Mutating a minibinder against a Deferribacter PatA-like domain

The starting design is an 81-residue helical minibinder, modelled against a PatA-like N-terminal domain-containing protein from Deferribacter. All structures and binding effects here are computed, and none is measured in a laboratory.

Target sequence: MVRKVEHYWKSRSYIYLLRDGEKILNATGNVISRIGDIAVRKGYITENQLRKALEIQQKAPFIRLGEILVEQGFINERQLEEIINEQIKEALQLIDNWEYCNYEEKIL

Starting binder: GPSLQKLADKLIEAGASPLEILYELGVFVYDQEYEDYLQEVFDENHDKLVAAVKADDKEAIRKIVKEMQEEIDKIEEELNQ

Here is the predicted structure of the unmutated complex.
């Protein structure tokens, strides 16, 4: 299996996907719902727990927010996987709705 | 505070491709959910970064990120006053 980055953009909106073969490992971009917002919306954490996690990240900015949420015990690994999968699903729906967009890829 | 410049330099030293560098910068920026100015600075410079990626020009990326970091540092300095 070959890992690759895909970049989709249209106007000021952009999405990046990280793939391993056919599997999408991650999605990010300026139109993707954020991990903390999804976690609150799904009821996995409270807004106060999110604020605590963000304060920790502010002091340790190279630690991903999802990692902090798991390490603090606010969510478990399965819940984090569900959140990431929701981001991926959202990204795919947005790309599909664009009908056409700019595209670039690079094999890692 | 966190250093976008440090991340870019580290990725360049590791031999990452321009598109991989741009991806990782975006992942870092959008994972900082409390820091709206990081997203704003990154979005303002995204077209320049994409152009540097298309040119396969890692040094252009380094320069753009340095300029972004200088802007971020100014904002953070003002917030501490």
């Amino acid at each position: 299996m070959v890992r690759k980055v895909e970049h989709y953009w249209k106007s000021r909106s952009y999405i990046y996907l990280l793939r391993d073969g056919e599997k999408i490992l991650n999605a990010t971009g300026n139109v993707i719902s954020r991990i903390g917002d999804i976690a609150v919306r799904k009821g996995y954490i409270t807004e106060n727990q999110l604020r605590k996690a963000l304060e920790i990240q502010q002091k340790a900015p190279f630690i991903r927010l999802g990692e902090i949420l798991v390490e603090q015990g606010f969510i478990n690994e399965r819940q984090l996987e569900e959140i990431i999968n929701e981001q991926i699903k959202e990204a795919l729906q947005l790309i599909d709705n664009w009908e056409y967009c700019n595209y670039e890829e690079k094999i890692l | 505070g966190p250093s976008l410049q440090k991340l870019a330099d580290k990725l360049i030293e590791a031999g990452a491709s321009p598109l991989e560098i741009l991806y990782e910068l975006g992942v870092f920026v959008y994972d900082q959910e409390y820091e709206d100015y990081l997203q704003e600075v990154f979005d303002e410079n995204h077209d320049k970064l994409v152009a540097a990626v298309k040119a396969d020009d890692k040094e252009a990326i380094r320069k753009i990120v340095k300029e972004m970091q200088e802007e971020i540092d100014k904002i953070e300095e003002e917030l501490n006053q």

The binder's second helix lays L19, L22 and Y23 across the target's strands, while D31 and the loop after it meet the target's Q57, R64, L65 and R34. The third helix runs past target Y14, Y16, H7 and W9. Each round mutates the binder and compares it with the baseline, the best design so far.

Round 1 is E35N, and its predicted effect on binding is neutral. Binder E35 sits in the loop and only grazes target Q58, and the asparagine finds no lasting partner. Elsewhere, binder Q39 gains a hydrogen bond to target R34 while some packing against target T28 disappears. The baseline stays.

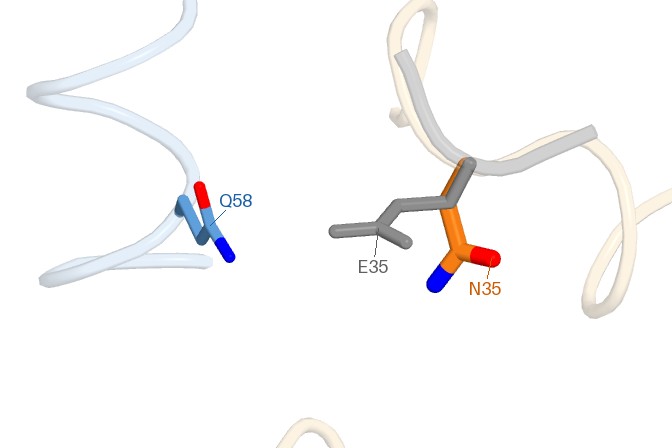
E35N beside target Q58, with the old side chain in gray, the new one in orange and target residues in blue. In every panel, a dashed line is a polar contact in that particular model; the discussion ignores those that don't recur across predictions.

Round 2, Q39H vs. the baseline: predicted to be equivalent. The glutamine, in the third helix, rests against target R34, whereas histidine hardly reaches it. That contact seems to contribute little, and Q39 stays.

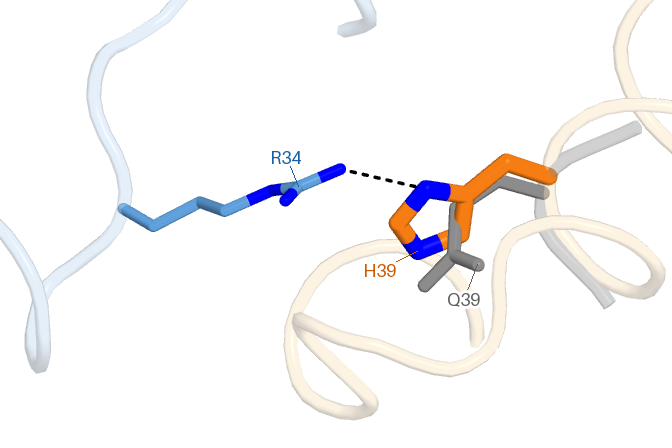
Q39H with target R34.

Round 3 looks at Y23G. Predicted call: greatly reduces binding. The tyrosine lies against target V5, Y16, L18 and T28 and hydrogen-bonds to target N26. With glycine, the binder cannot be placed reliably on the target. The ring probably anchors the second helix by covering a largely nonpolar patch, and it is retained.

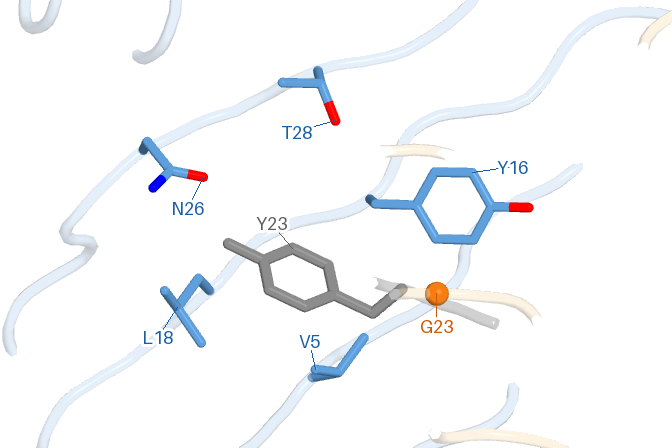
Y23G with target V5, Y16, L18, N26 and T28.

Round 4 brings E35K, which, put simply, is expected to leave the binder sticking about as before. The faint touch on target Q58 goes, and lysine makes no consistent contact of its own. Reversing this charge makes little difference here, so the baseline stands.

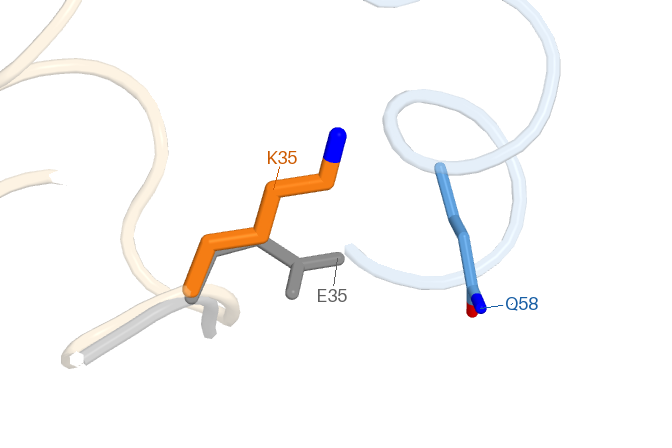
E35K with target Q58.

Round 5, predicted binding verdict for Y30Q: steady. The tyrosine, late in the second helix, hydrogen-bonds to target Y14 and leans on target Y14, G29 and N30. Glutamine instead meets target T28 and R34, hydrogen-bonding to T28 and to the backbone of target G29 and I32. The new polar contacts appear to offset the lost ring without bettering it, and Y30 remains.

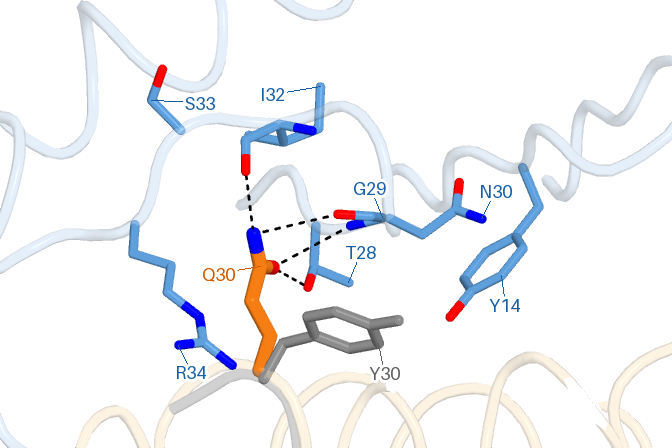
Y30Q with target Y14, T28, G29, N30, I32, S33 and R34.

In round 6, carrying S17E, the modelled complex appears more stable than the baseline. Serine, in the loop before the second helix, already touches target K106. Glutamate keeps that contact and adds a salt bridge to the lysine, the likely source of the gain. S17E enters the baseline.

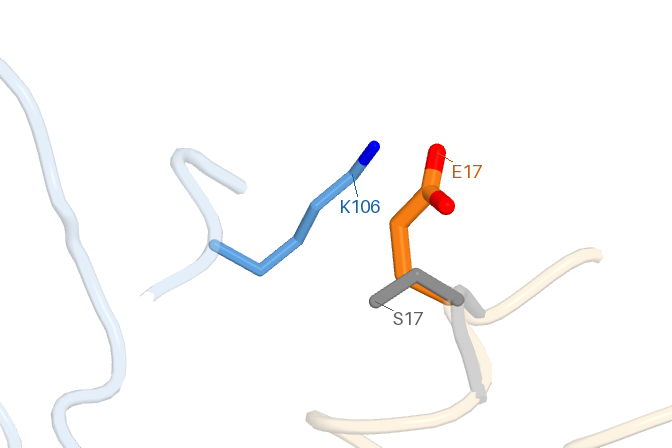
S17E with target K106.

Round 7 returns to E35N, now alongside E17, and the predicted effect on binding is positive. The side chain trades a glancing contact with target Q58 for one with target R34, and binder V27 loses touch with target R64. These contacts explain neither the gain nor why the same mutation was neutral earlier. E35N is carried forward.

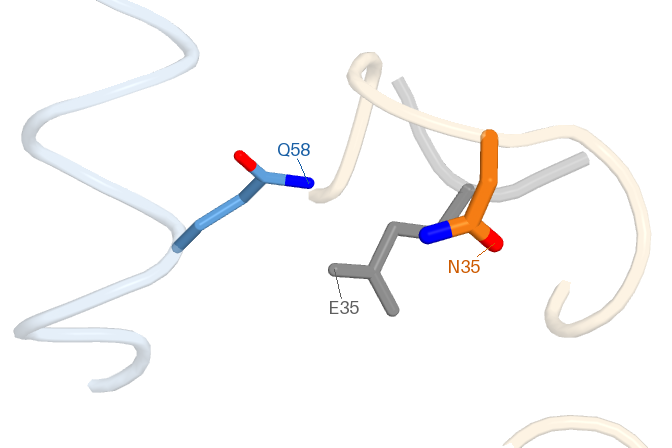
E35N with target Q58, in the design carrying E17.

Round 8, V27A vs. the baseline: weaker in the prediction. Valine in the second helix sits against target T28, which alanine scarcely reaches. The branched side chain probably fills space that a lone methyl group leaves open. V27 stays.

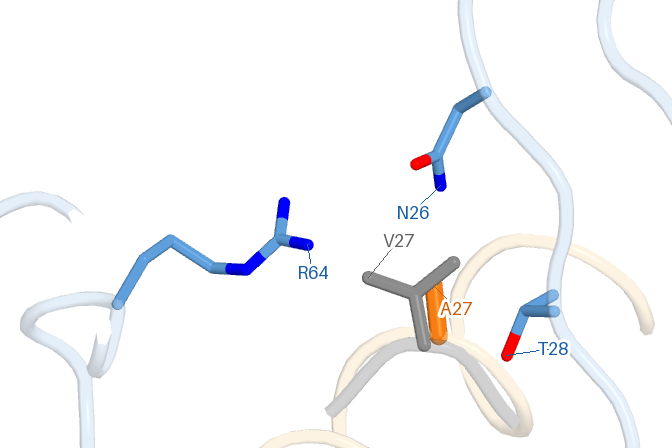
V27A with target N26, T28 and R64.

Round 9 looks at E33L. Predicted call: reduces binding. The loop glutamate contacts target R34 and L65 and hydrogen-bonds to the backbone of target I35 and G36. Leucine cannot make those bonds and lies against target Q57 instead, while binder D31 loses its own bonds to Q57. Although E33 sits near the like-charged target D37, its hydrogen bonds seem to outweigh any repulsion, and it is kept.

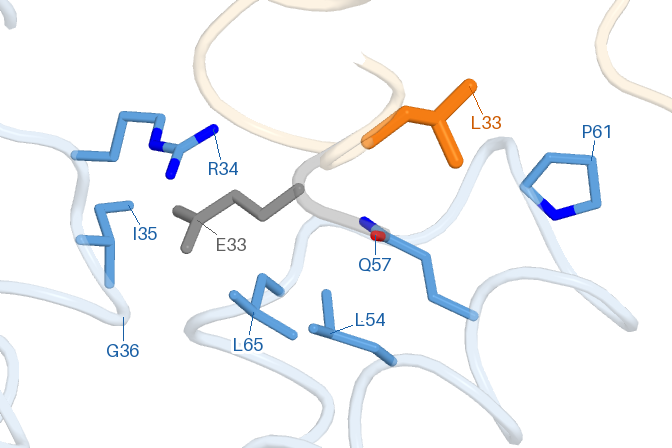
E33L with target R34, I35, G36, L54, Q57, P61 and L65.

In round 10, N35K is predicted to make the binder stick less tightly. Asparagine brushes target R34, and lysine again has no stable partner. This fits the earlier rounds, since lysine matched the glutamate that asparagine has now outdone, but so slight a contact offers no clear cause. N35 stays.

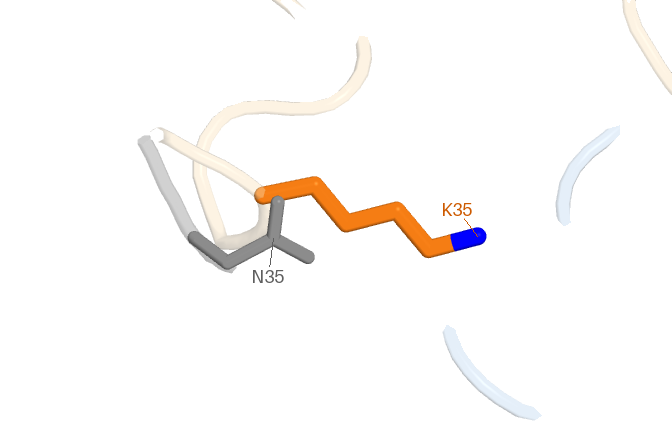
N35K, with no target residue close enough to be drawn.

Round 11, predicted binding verdict for Y23G in the current baseline: much worsened. Of the tyrosine's packing across the strands and its bond to target N26, only a faint contact with target Y16 survives. The gains made elsewhere apparently cannot replace this ring, so Y23 is kept.

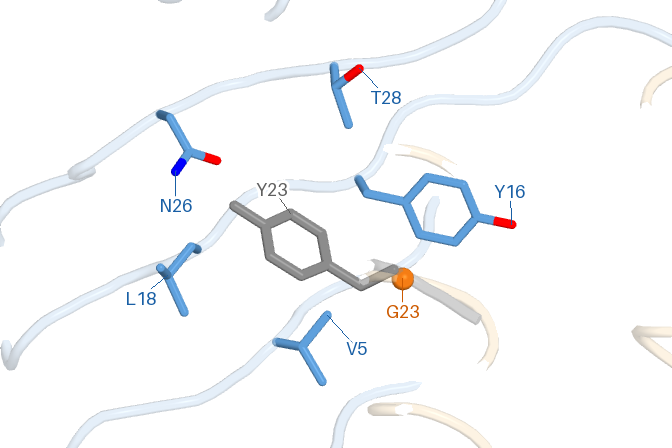
Y23G in the design carrying E17 and N35, with target V5, Y16, L18, N26 and T28.

In round 12, carrying E17K, the modelled complex appears far less stable than the baseline. Lysine still touches target K106, and it also reaches target L108 and hydrogen-bonds to the backbone of target I107. However, the salt bridge gives way to neighbouring positive charges. Together with S17E, this suggests that charge matters more here than added contact. E17 stays.

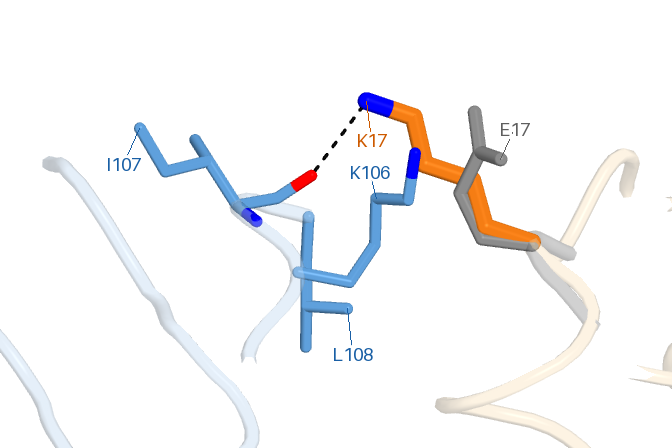
E17K with target K106, I107 and L108.

Round 13 is G26Q, and its predicted effect on binding is neutral. Glycine in the second helix only skims target T28. Glutamine fills the space by target Y14, Y16 and T28 and hydrogen-bonds to the threonine, but binder Q32 loses its bond to the backbone of target P61. Gain and loss may cancel, and the mutation is not adopted.

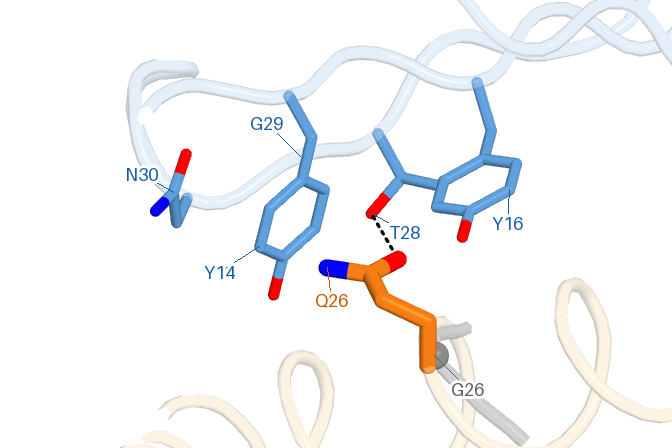
G26Q with target Y14, Y16, T28, G29 and N30.

Round 14, Y34I vs. the baseline: predicted to be weaker. In this baseline the loop tyrosine rests on target L54 and Q58, and isoleucine does the same, so the direct contacts do not account for the drop. A side chain branched close to the backbone may suit the loop's shape poorly. The baseline is unchanged.

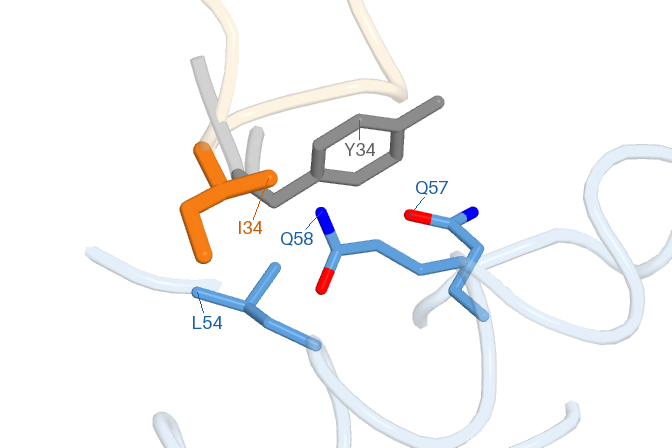
Y34I with target L54, Q57 and Q58.

Round 15 looks at D31I. Predicted call: sharply reduces binding. The aspartate, at the end of the second helix, lies against target R64 and hydrogen-bonds to target Q57 and the backbone of target L65. Isoleucine touches target F62 and R64 but keeps only the bond from its own backbone to Q57. The distant salt bridge between binder E17 and target K106 also goes. This pocket appears to need a polar side chain, and D31 stays.

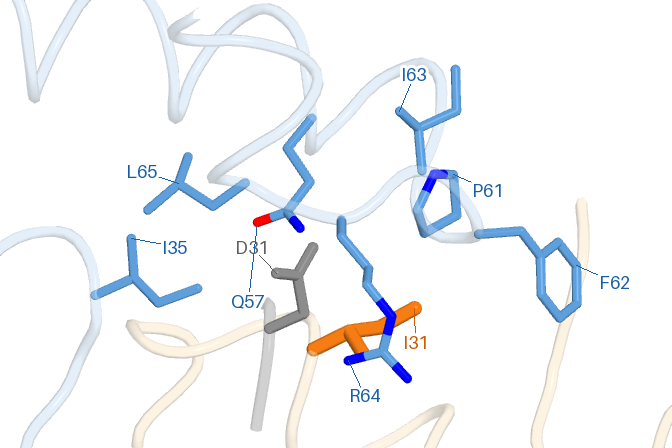
D31I with target I35, Q57, P61, F62, I63, R64 and L65.

In round 16, Y34G is expected to make the binder stick more tightly. The tyrosine's packing against target L54 and Q58 shrinks to a trace of contact with L54, while binder D43 settles against target Y14. The contacts give no clear reason for the gain. Glycine may let the loop adopt a shape that tyrosine and isoleucine both hinder. Y34G joins the baseline.

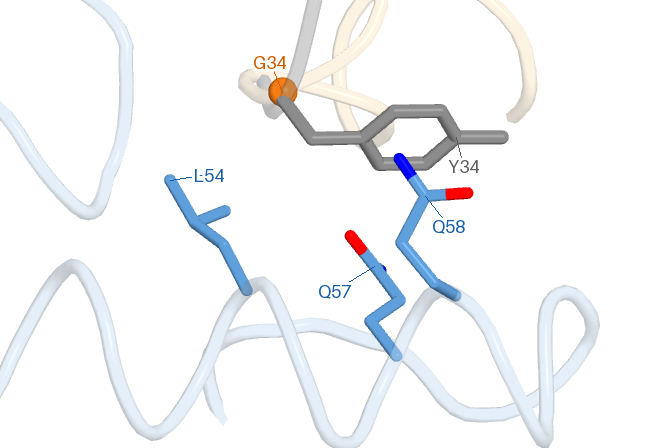
Y34G with target L54, Q57 and Q58.

Round 17, predicted binding verdict for D31F: much worsened. Phenylalanine contacts target T28, I35 and R64 but, like isoleucine, forfeits the side-chain hydrogen bonds to target Q57 and L65. Binder Y23 and V27 also come away from target T28. Nonpolar bulk again seems a poor substitute for the carboxylate, which is retained.

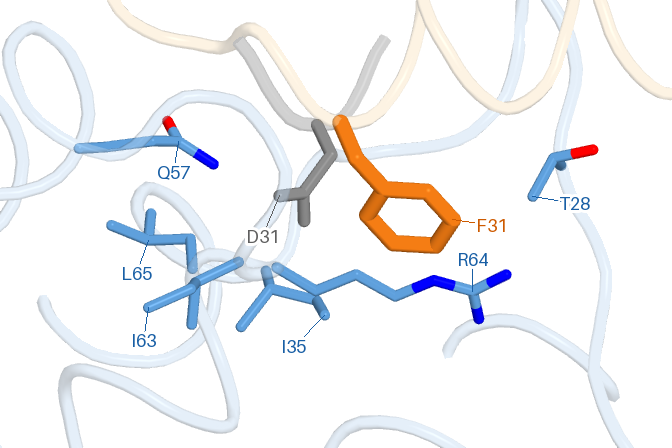
D31F with target T28, I35, Q57, I63, R64 and L65.

In round 18, carrying Q32E, the modelled complex appears less stable than the baseline. The loop glutamine hydrogen-bonds to the backbone of target P61, whereas glutamate rests against target Q57. The likely reason is that an amide can donate a hydrogen bond to proline's carbonyl and a carboxylate cannot. Q32 stays.

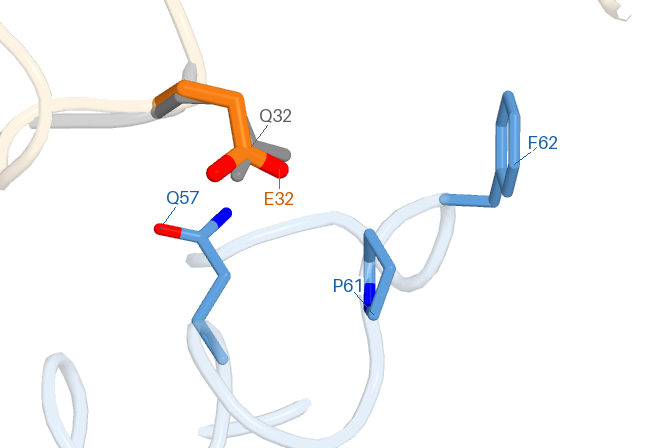
Q32E with target Q57, P61 and F62.

The best design overall carries S17E, Y34G and E35N. It is predicted to bind far better than the start, with a confidently modelled interface that includes a new salt bridge from binder D36 to target R34.

Final binder: GPSLQKLADKLIEAGAEPLEILYELGVFVYDQEGNDYLQEVFDENHDKLVAAVKADDKEAIRKIVKEMQEEIDKIEEELNQ

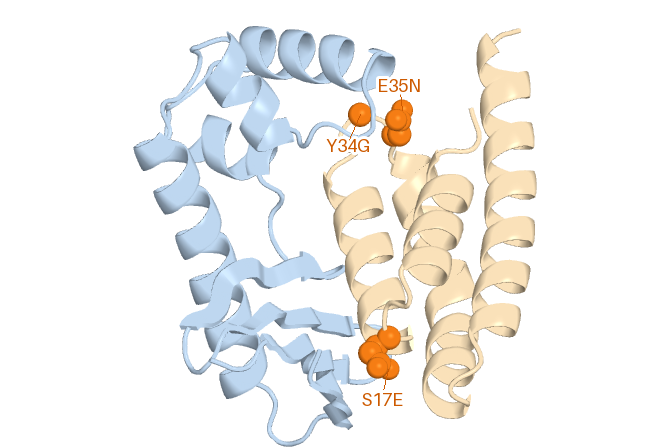
The whole final complex, with the target in pale blue, the binder in pale orange and the side chains that differ from the start as orange spheres.

The predictions favor a binder built around Y23, whose ring covers the target's strands and bonds to target N26, and D31, whose carboxylate bonds to target Q57 and the L65 backbone. They also favor an acid at binder position 17 facing target K106, and valine over alanine at binder position 27 against target T28. In the binder's loop, they prefer a hydrogen-bond donor at 32 for the target's P61 backbone, an acceptor at 33 for its I35 and G36 backbone, glycine at 34 and, depending on the background, asparagine at 35. Binder positions 26, 30 and 39 each tolerate the one substitution tried.

The largest predicted losses come from removing the ring at 23, making 31 nonpolar or putting a positive charge at 17. Leucine at 33, glutamate at 32, isoleucine at 34 and lysine in place of N35 are also disfavored. In these models, well-matched charges and hydrogen bonds around an aromatic anchor serve this target better than simply adding contacts.